The target was UPF0122 protein UU142 from Ureaplasma.

Target sequence: MLNKNKRWYLIALYDIYQGLLTTKQCEYFNLHYFKDLSFSEIAELKEISKSAISDCLNKVCDQLLKYEQALLIYEKNKKRNDLYTLINDSELVKKLKDI

Starting nanobody, numbered sequentially along the chain: QVQLVESGGGLVQPGGSLRLSCAASGFGNRSFISYIMGWFRQAPGQGLEAVAAILGIGTDTYYADSVKGRFTISRDNSKNTLYLQMNSLRAEDTAVYYCAAEDLTNYSPDINFQYWGQGTLVTVSS

Predicted complex (target, then binder):
């Protein structure tokens, strides 16, 4: 349960904020979190050390968290989605999600 | 090194309330929001039970079924503090309560809380 939500949370922040990251940061995040490559596999593929991968991913995740701390896009989206479950009008919900 | 210090435990009657706090420090270059925070408890003669956990800036929360609707986990990221509001307390809630932290960016597939407080005793008794 908690392990799934830890990974899910980081991916959700990445989906929101990836445009603020460098191309290299996005590449390493994608390899690990979407392609399921281990640090050892990425290190071999990119011909760099495992510690370099770890440092990069730590910085990416710290940056994503700093963006969310400042902007709250994920938190506010979650609150809005919770409120949508209280609405009995599916067409209104569709319209709210489109804005 | 990360340090967690719990407070707020004590003796309370059934049906009562307590609020536990966990002051966190020692993060070095990391920030408090980089940690999943949790509350665990251990009743006499029993194993450690996960009570609640909270991610990120505080909107993703998880509760054991035994405490849902009665307990609320929260965090104040400006004060580096984790809370557990415990309402409608029952005798079976009697335990030592532990604050715990796990680095959200830990690259293990398993969540394994790395840092633990000393515990605070909660006794629910008439």
């Amino acid at each position: 349960m908690l392990n799934k939500n830890k990974r899910w949370y980081l991916i959700a922040l990445y989906d929101i904020y990836q445009g603020l990251l460098t191309t290299k940061q996005c590449e390493y995040f994608n390899l690990h979190y979407f392609k399921d490559l281990s640090f050892s596999e990425i290190a071999e593929l990119k011909e760099i050390s495992k510690s370099a991968i770890s440092d990069c991913l730590n910085k990416v995740c710290d940056q994503l968290l700093k963006y969310e701390q400042a902007l709250l896009i994920y938190e506010k989206n979650k609150k809005r989605n919770d409120l949508y479950t209280l609405i009995n009008d599916s067409e209104l919900v569709k319209k709210l999600k489109d804005i | 090194q990360v340090q967690l210090v719990e407070s707020g435990g004590g003796l309370v009657q059934p049906g009562g309330s307590l609020r536990l706090s966990c002051a966190a420090s020692g993060f070095g270059n990391r920030s408090f929001i980089s940690y999943i925070m949790g509350w665990f408890r251990q009743a006499p003669g029993q194993g450690l039970e996960a009570v609640a956990a909270i991610l990120g800036i505080g909107t993703d929360t998880y509760y054991a079924d035994s405490v849902k609707g009665r307990f609320t986990i929260s965090r104040d990221n400006s004060k580096n503090t984790l809370y557990l509001q415990m309402n409608s307390l029952r005798a079976e809630d009697t335990a030592v309560y532990y604050c715990a932290a796990e680095d959200l960016t830990n690259y293990s597939p398993d969540i394994n809380f790395q840092y633990w407080g000393q515990g605070t005793l909660v006794t629910v008794s008439s």

All structures and outcomes described here were predicted rather than measured, and real binding may differ.

## Step 1: G56A/Y62F

The CDR2 mutations G56A/Y62F left predicted affinity essentially unchanged. They added a methyl group at position 56 and removed a hydroxyl at position 62. Neither the starting design nor the variant could be placed reliably on the target, so no contacts could be compared, and the starting design remained the parent.

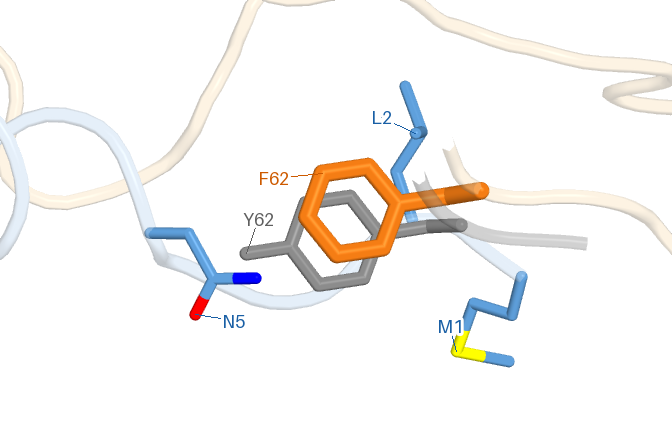
Y62F near target Met1, Leu2 and Asn5, with the old side chain in gray, the new one in orange and target residues in blue. Dashes in these pictures mark polar contacts in a single prediction; a bond that most other predictions lack is treated as absent in the text.

## Step 2: G56P/E102D

With G56P/E102D, the modelled interface improved, and this variant became the parent. The nanobody now adopted a defined position, in which Pro56 of CDR2 rested against target Tyr9 and Leu65, and Asp102 of CDR3 formed a salt bridge with target Lys6. Proline may have stiffened the loop while offering a nonpolar surface, and the shorter acid may have suited the distance to the lysine, but their contributions could not be separated.

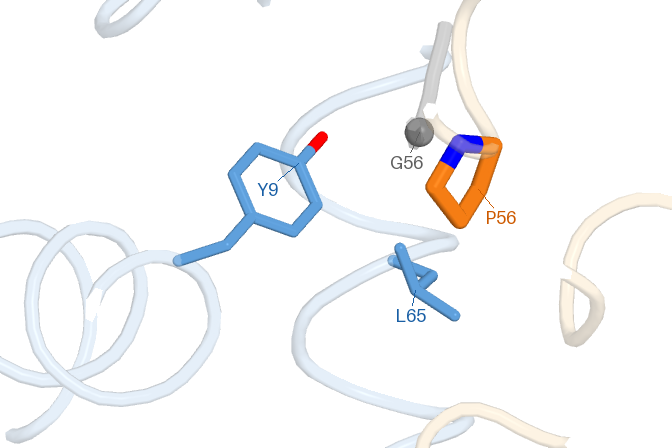
G56P beside target Tyr9 and Leu65.

## Step 3: I57P/Y62I/I111T

I57P/Y62I/I111T was predicted to diminish binding, and the parent was kept. Unlike Ile57, Pro57 did not reach target Leu65, and Ile62 lost the tyrosine's contacts with target Met1 and Lys4. Thr111 only grazed target Leu2, whereas Ile111 had lain against target Lys4 and shared a backbone hydrogen bond with it. The nanobody shifted and formed hydrogen bonds elsewhere, which apparently did not compensate for the lost packing.

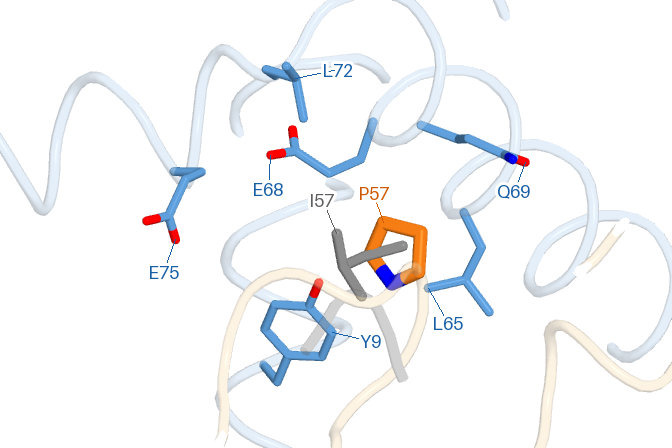
I57P with target Tyr9, Leu65, Glu68 and Gln69.

## Step 4: I57V/Y107I

The predicted effect of I57V/Y107I was neutral, and neither mutation was retained. Val57 kept contact with target Glu68 and Gln69 but not Leu65, while Ile107 merely brushed target Phe39, against which the tyrosine had rested. New hydrogen bonds, from binder Thr59 to target Glu75 and from binder Ser108 to target Lys6, may have offset these losses.

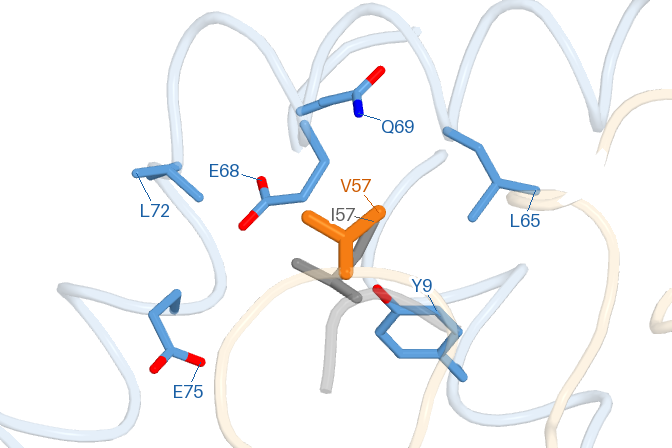
I57V alongside target Leu65, Glu68, Gln69 and Glu75.

## Step 5: R30I/I33V

R30I/I33V, in CDR1, was expected to hurt severely and was discarded. In the parent, Arg30 formed a salt bridge with target Asp62 and a hydrogen bond to the backbone of target Asn58, while Ile33 lay against target Leu65 and Gln69. The variant had no dependable placement. Isoleucine cannot reproduce the polar interactions of arginine, which offers a plausible cause, although shortening residue 33 may also have mattered.

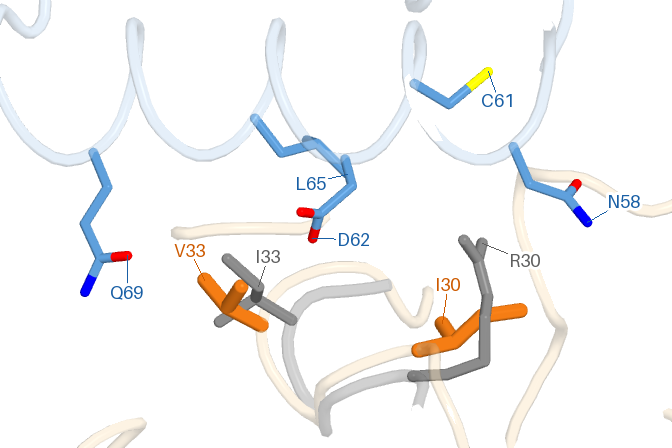
I33V and R30I with target Asn58, Asp62, Leu65 and Gln69.

## Step 6: A53M/N106Q/Y107M

For A53M/N106Q/Y107M, predicted affinity was lower, so the parent stood. Binder positions 53 and 106 made only marginal contact before and after, and Met107 met target Phe39 as the tyrosine had. The cost may have been indirect, since binder Thr105 lost its hydrogen bond to target Asn58, and the framework residues Phe40 and Ala50 lost contact with target Leu2.

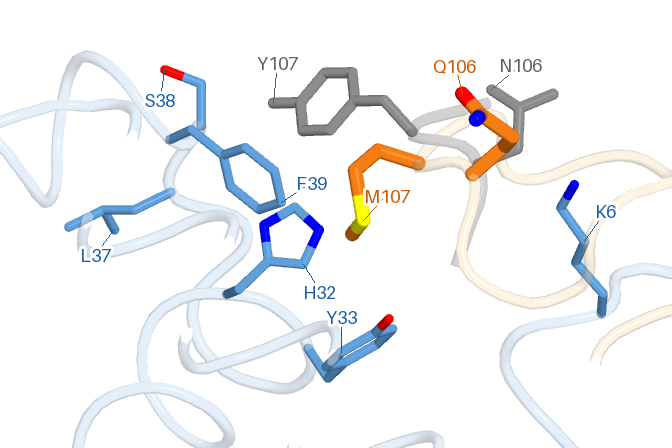
Y107M and N106Q near target Lys6, Tyr33 and Phe39.

## Step 7: I33L/I57F/N106L

I33L/I57F/N106L had a negative predicted effect and was not carried forward. Both parental isoleucines had contacted target Leu65 and Gln69, whereas binder Asn106 only skimmed target Lys6. The shape of the side chains facing that helix may matter as well as their hydrophobicity, but the variant's position was too uncertain to confirm this.

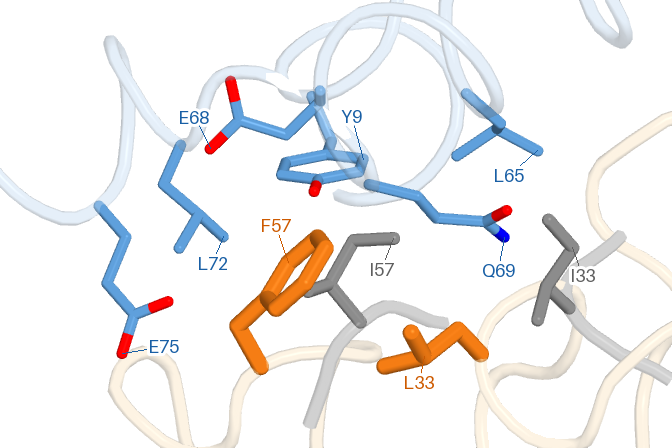
I57F and I33L with target Leu65, Glu68, Gln69 and Leu72.

## Step 8: L55F

L55F was predicted to boost binding greatly and was incorporated into the parent. Leu55 had contacted target Trp8 and Tyr9, and Phe55 kept both while also reaching target Lys6. The larger, flat ring probably better filled the space between these aromatic residues and the aliphatic part of the lysine. Nearby, binder Thr59 gained hydrogen bonds to target Glu75 and Lys78, although framework contacts with target Leu2 were lost. As the only mutation, L55F accounted for the gain.

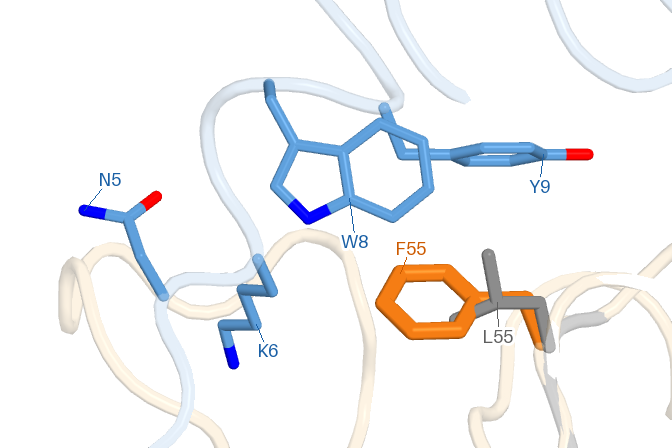
L55F among target Asn5, Lys6, Trp8 and Tyr9.

## Step 9: F55E/Y107V

With F55E/Y107V, the modelled interface deteriorated sharply, and the parent was retained. Glu55 kept only a glancing contact with target Tyr9, and Val107 lost the tyrosine's slight contact with target Arg7. Binder Pro56 also parted from target Tyr9. Because position 107 had contributed little, replacing an aromatic ring with a carboxylate at position 55 was the likelier cause.

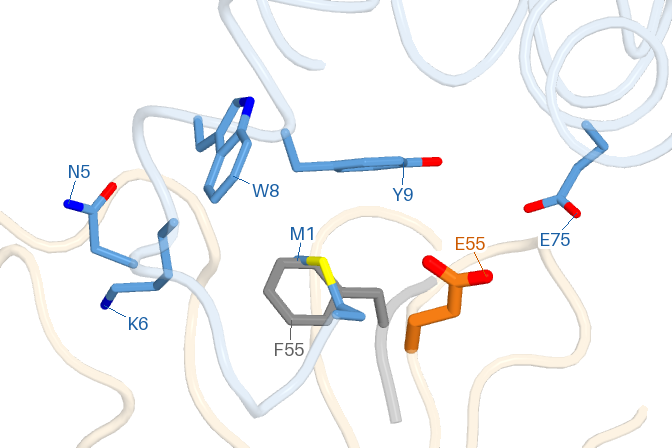
F55E with target Lys6, Trp8 and Tyr9.

## Step 10: I33T/I36Q/F113V

I33T/I36Q/F113V gave a much lower predicted affinity and was set aside. In the parent, Ile33 met target Leu65 and Gln69, Ile36 lay against target Lys6, and Phe113 lightly touched target Leu2. No reliable arrangement emerged for the variant. Each mutation reduced nonpolar surface, which may have weakened the interface or the support of the loops.

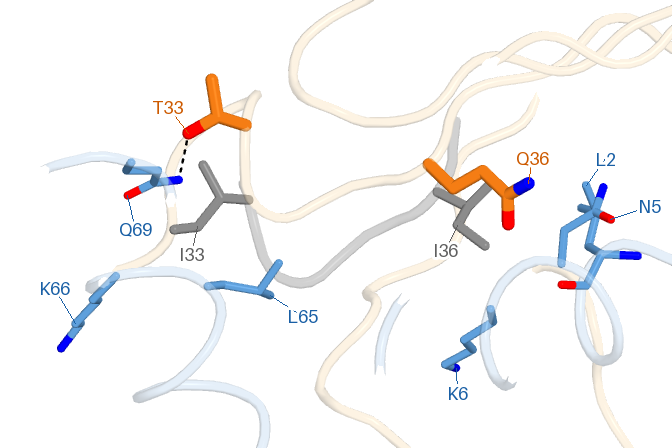
I33T and I36Q near target Lys6, Leu65 and Gln69.

## Step 11: R30T/T59A/Y107R

The predicted effect of R30T/T59A/Y107R was strongly negative, leaving the parent in place. Thr30 lost the arginine's salt bridge to target Asp62, and binder Ser34 lost its hydrogen bond to the same residue. Ala59 kept a backbone hydrogen bond to target Glu75 but lacked the hydroxyl that had engaged target Glu75 and Lys78. Arg107 gained contact with target Phe39 and a hydrogen bond to target Asn58, apparently too little to compensate.

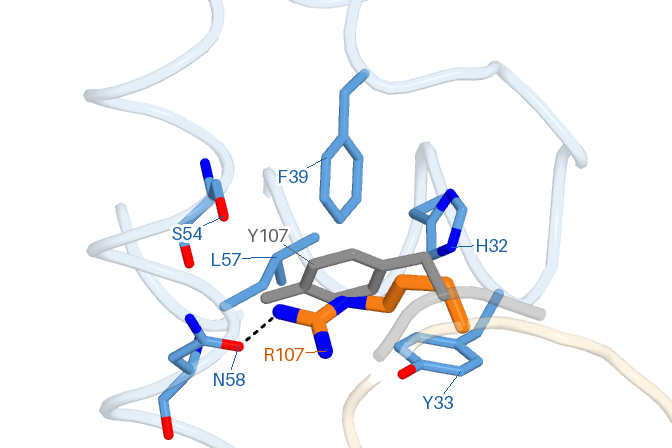
Y107R with target Tyr33, Phe39 and Asn58.

## Step 12: I111F

I111F was expected to hurt and was not adopted. Ile111 had fitted against target Leu2, Lys4 and Lys6, with a backbone hydrogen bond to Lys4, whereas Phe111 retained only the Leu2 contact. The backbone bond between binder Pro109 and target Lys6 also disappeared. The bulky ring probably kept CDR3 from lying close to the target's N-terminal segment, a cost that a new salt bridge from binder Asp60 to target Lys4 did not recover.

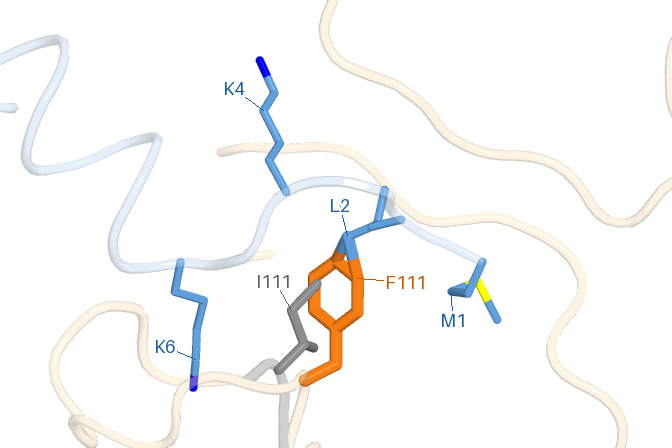
I111F beside target Met1, Leu2, Lys4 and Lys6.

## Step 13: I33M/G58K/T59D

I33M/G58K/T59D was predicted to diminish binding substantially and was rejected. In the parent, Gly58 and Thr59 faced target Glu75, and Ile33 met target Leu65 and Gln69. Asp59 would replace a hydrogen bond donor with a negative charge beside that glutamate, suggesting repulsion. The variant could not be positioned with confidence, however, and the other mutations may have shared responsibility.

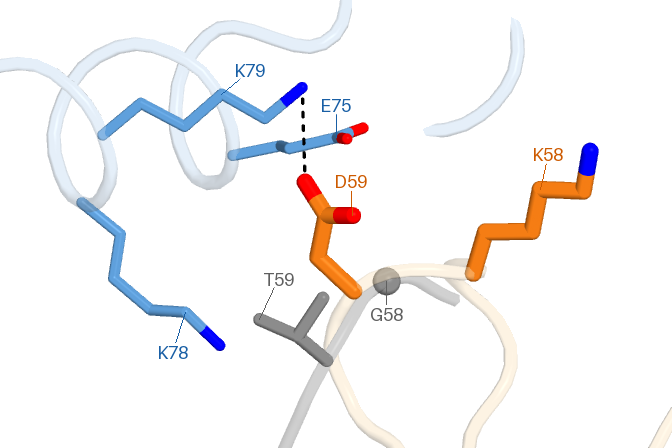
T59D and G58K near target Glu75, Lys78 and Lys79.

## Step 14: L104W/P109E

After L104W/P109E, the modelled interface deteriorated markedly, and the parent was kept. The local contacts did not explain this. Trp104 preserved the leucine's contacts with target Lys6, Tyr9, Leu10 and Leu65 and added a hydrogen bond to the backbone of target Cys61, while Glu109 added a salt bridge to target Arg7. The large indole may have displaced neighbouring loops, since binder Ile33, Ser34 and Thr59 each lost an interaction, or removing the proline may have loosened CDR3.

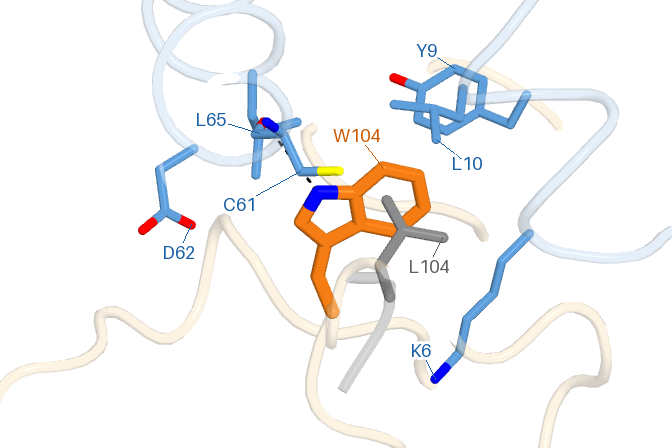
L104W among target Lys6, Tyr9, Leu10, Cys61 and Leu65.

## Step 15: D110H

D110H made no appreciable difference to predicted affinity, so the parent kept Asp110. Histidine maintained the contact with target Lys4 and added target Asn5, while binder Ile57 and Thr59 exchanged some contacts for others. A negative charge therefore seemed unnecessary at this position.

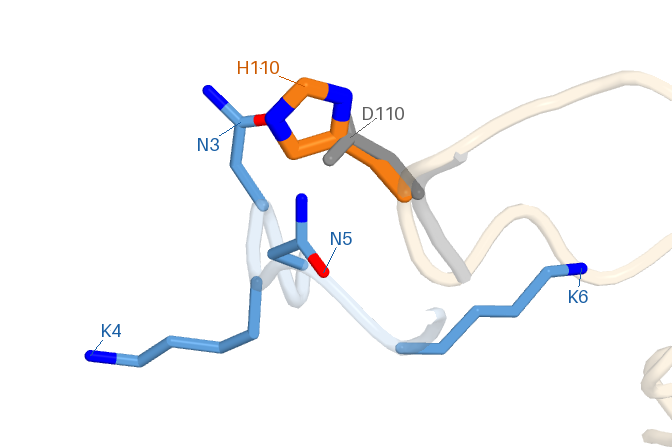
D110H with target Asn3, Lys4, Asn5 and Lys6.

## Step 16: T105E/Y107H/S108A

T105E/Y107H/S108A lowered predicted affinity and was dropped. Glu105 stayed against target Cys61 but traded the threonine's hydrogen bond to target Asn58 for one to target Tyr33, which binder His107 also engaged. Ala108 lost the serine's faint contact with target Lys6. The new bonds apparently did not make up for these losses and others in CDR2, although no single mutation could be blamed.

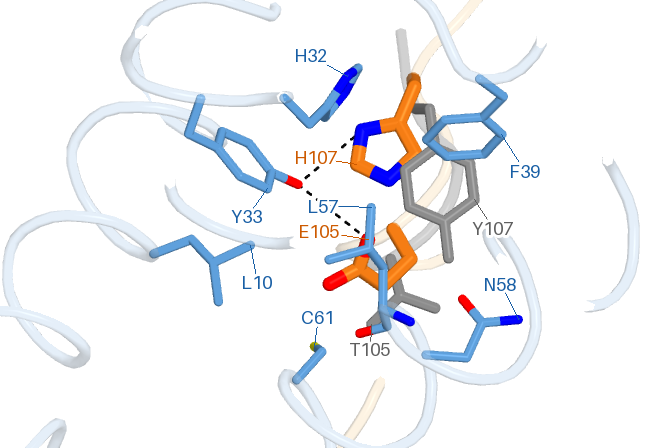
T105E and Y107H near target Tyr33, Asn58 and Cys61.

## Step 17: I36V/D60E/I111D

I36V/D60E/I111D was expected to help, and the variant became the parent. Val36 preserved the contact with target Lys6. Glu60 kept the aspartate's hydrogen bond to target Tyr74 and salt bridge to target Lys78, moved from target Trp8 to Tyr9, and no longer sat close to the like charge of target Glu75. Asp111 gave up target Lys4 and Lys6 but formed hydrogen bonds to the backbone of target Met1, Leu2 and Asn3. Both relief of repulsion and capping of the exposed N-terminal backbone were plausible benefits, though neither was isolated.

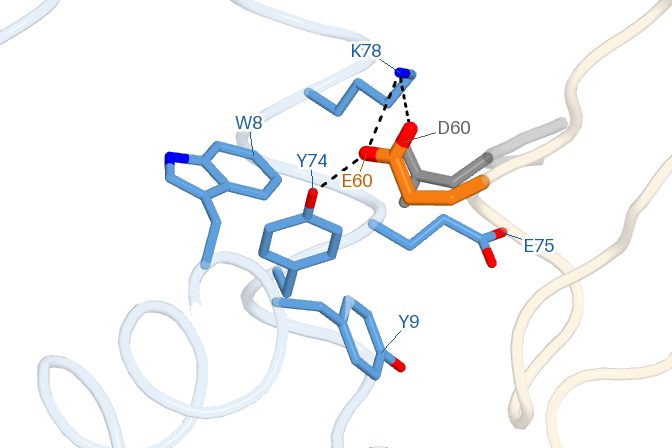
D60E with target Tyr9, Tyr74, Glu75 and Lys78.

## Step 18: T59S/T105H

For T59S/T105H, the predicted effect was strongly negative, and neither mutation was kept. Ser59 lost the threonine's contact with target Tyr74 and hydrogen bond to target Glu75, gaining a backbone bond to target Lys78. His105 retained target Asn58 and Cys61 and also reached target Leu57. Binder Ile57, Asp102 and Tyr107 each lost a contact, perhaps through crowding by the imidazole, but these changes did not fully explain the size of the decline.

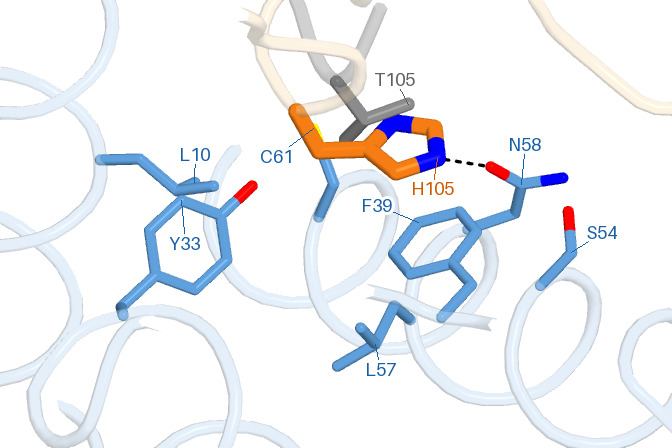
T105H beside target Leu57, Asn58 and Cys61.

## Step 19: F55S/I57R

F55S/I57R was predicted to diminish binding greatly, and the parent was unchanged. Phe55 had rested against target Asn5, Lys6 and Tyr9, and Ile57 against target Leu65, Glu68 and Gln69. The variant yielded no trustworthy complex, probably because a small polar residue and a long charged one could not replace the nonpolar face of CDR2.

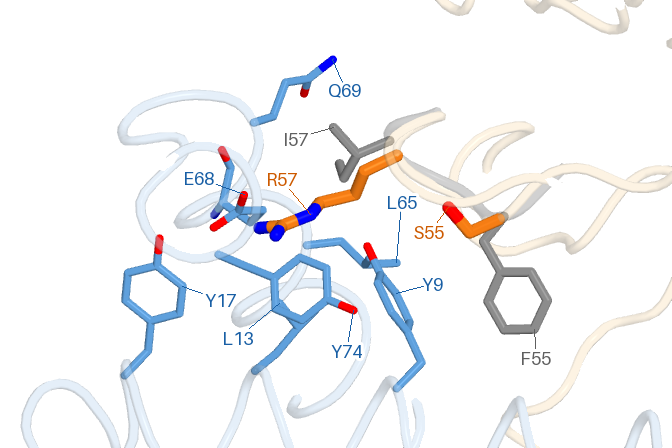
I57R and F55S laid onto the parent's pose, with target Tyr9, Leu65, Glu68 and Gln69.

## The final design and the target's preferences

The best design arose in step 17 and carried I36V/L55F/G56P/D60E/E102D/I111D. Its predicted affinity was far higher than that of the starting nanobody, and its interface was modelled with confidence.

Final sequence: QVQLVESGGGLVQPGGSLRLSCAASGFGNRSFISYVMGWFRQAPGQGLEAVAAIFPIGTETYYADSVKGRFTISRDNSKNTLYLQMNSLRAEDTAVYYCAADDLTNYSPDDNFQYWGQGTLVTVSS

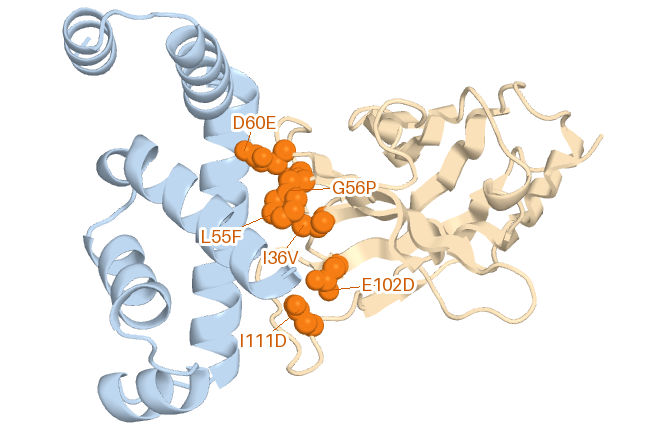
The final complex, with the target in pale blue, the binder in pale orange and side chains that differ from the start as orange spheres.

The predictions favored a nonpolar centre over target Lys6, Tyr9 and Leu65, built from binder Phe55, Pro56, Ile57 and Leu104. The aromatic ring at position 55 had the clearest individual support, while valine appeared tolerable at position 57.

Around this centre, they favored matched polar partners: binder Arg30 and Ser34 for target Asp62, binder Asp102 for target Lys6, and binder Thr105 for target Asn58. Binder Thr59 and Glu60 suited target Tyr74, Glu75 and Lys78, and binder Asp111 suited the target's N-terminal backbone. Most of these assignments rested on combined mutations and were therefore less certain. Binder positions 107 and 110 each accepted a substitution without a net change.

The predictions argued against small polar or acidic residues at binder position 55 and a bulky ring at 111. Variants that removed Arg30, replaced Ile33 or Thr59, or enlarged residue 104 or 105 also fared poorly, always alongside other mutations. Added contacts often failed to compensate when the existing fit of the loops was disturbed.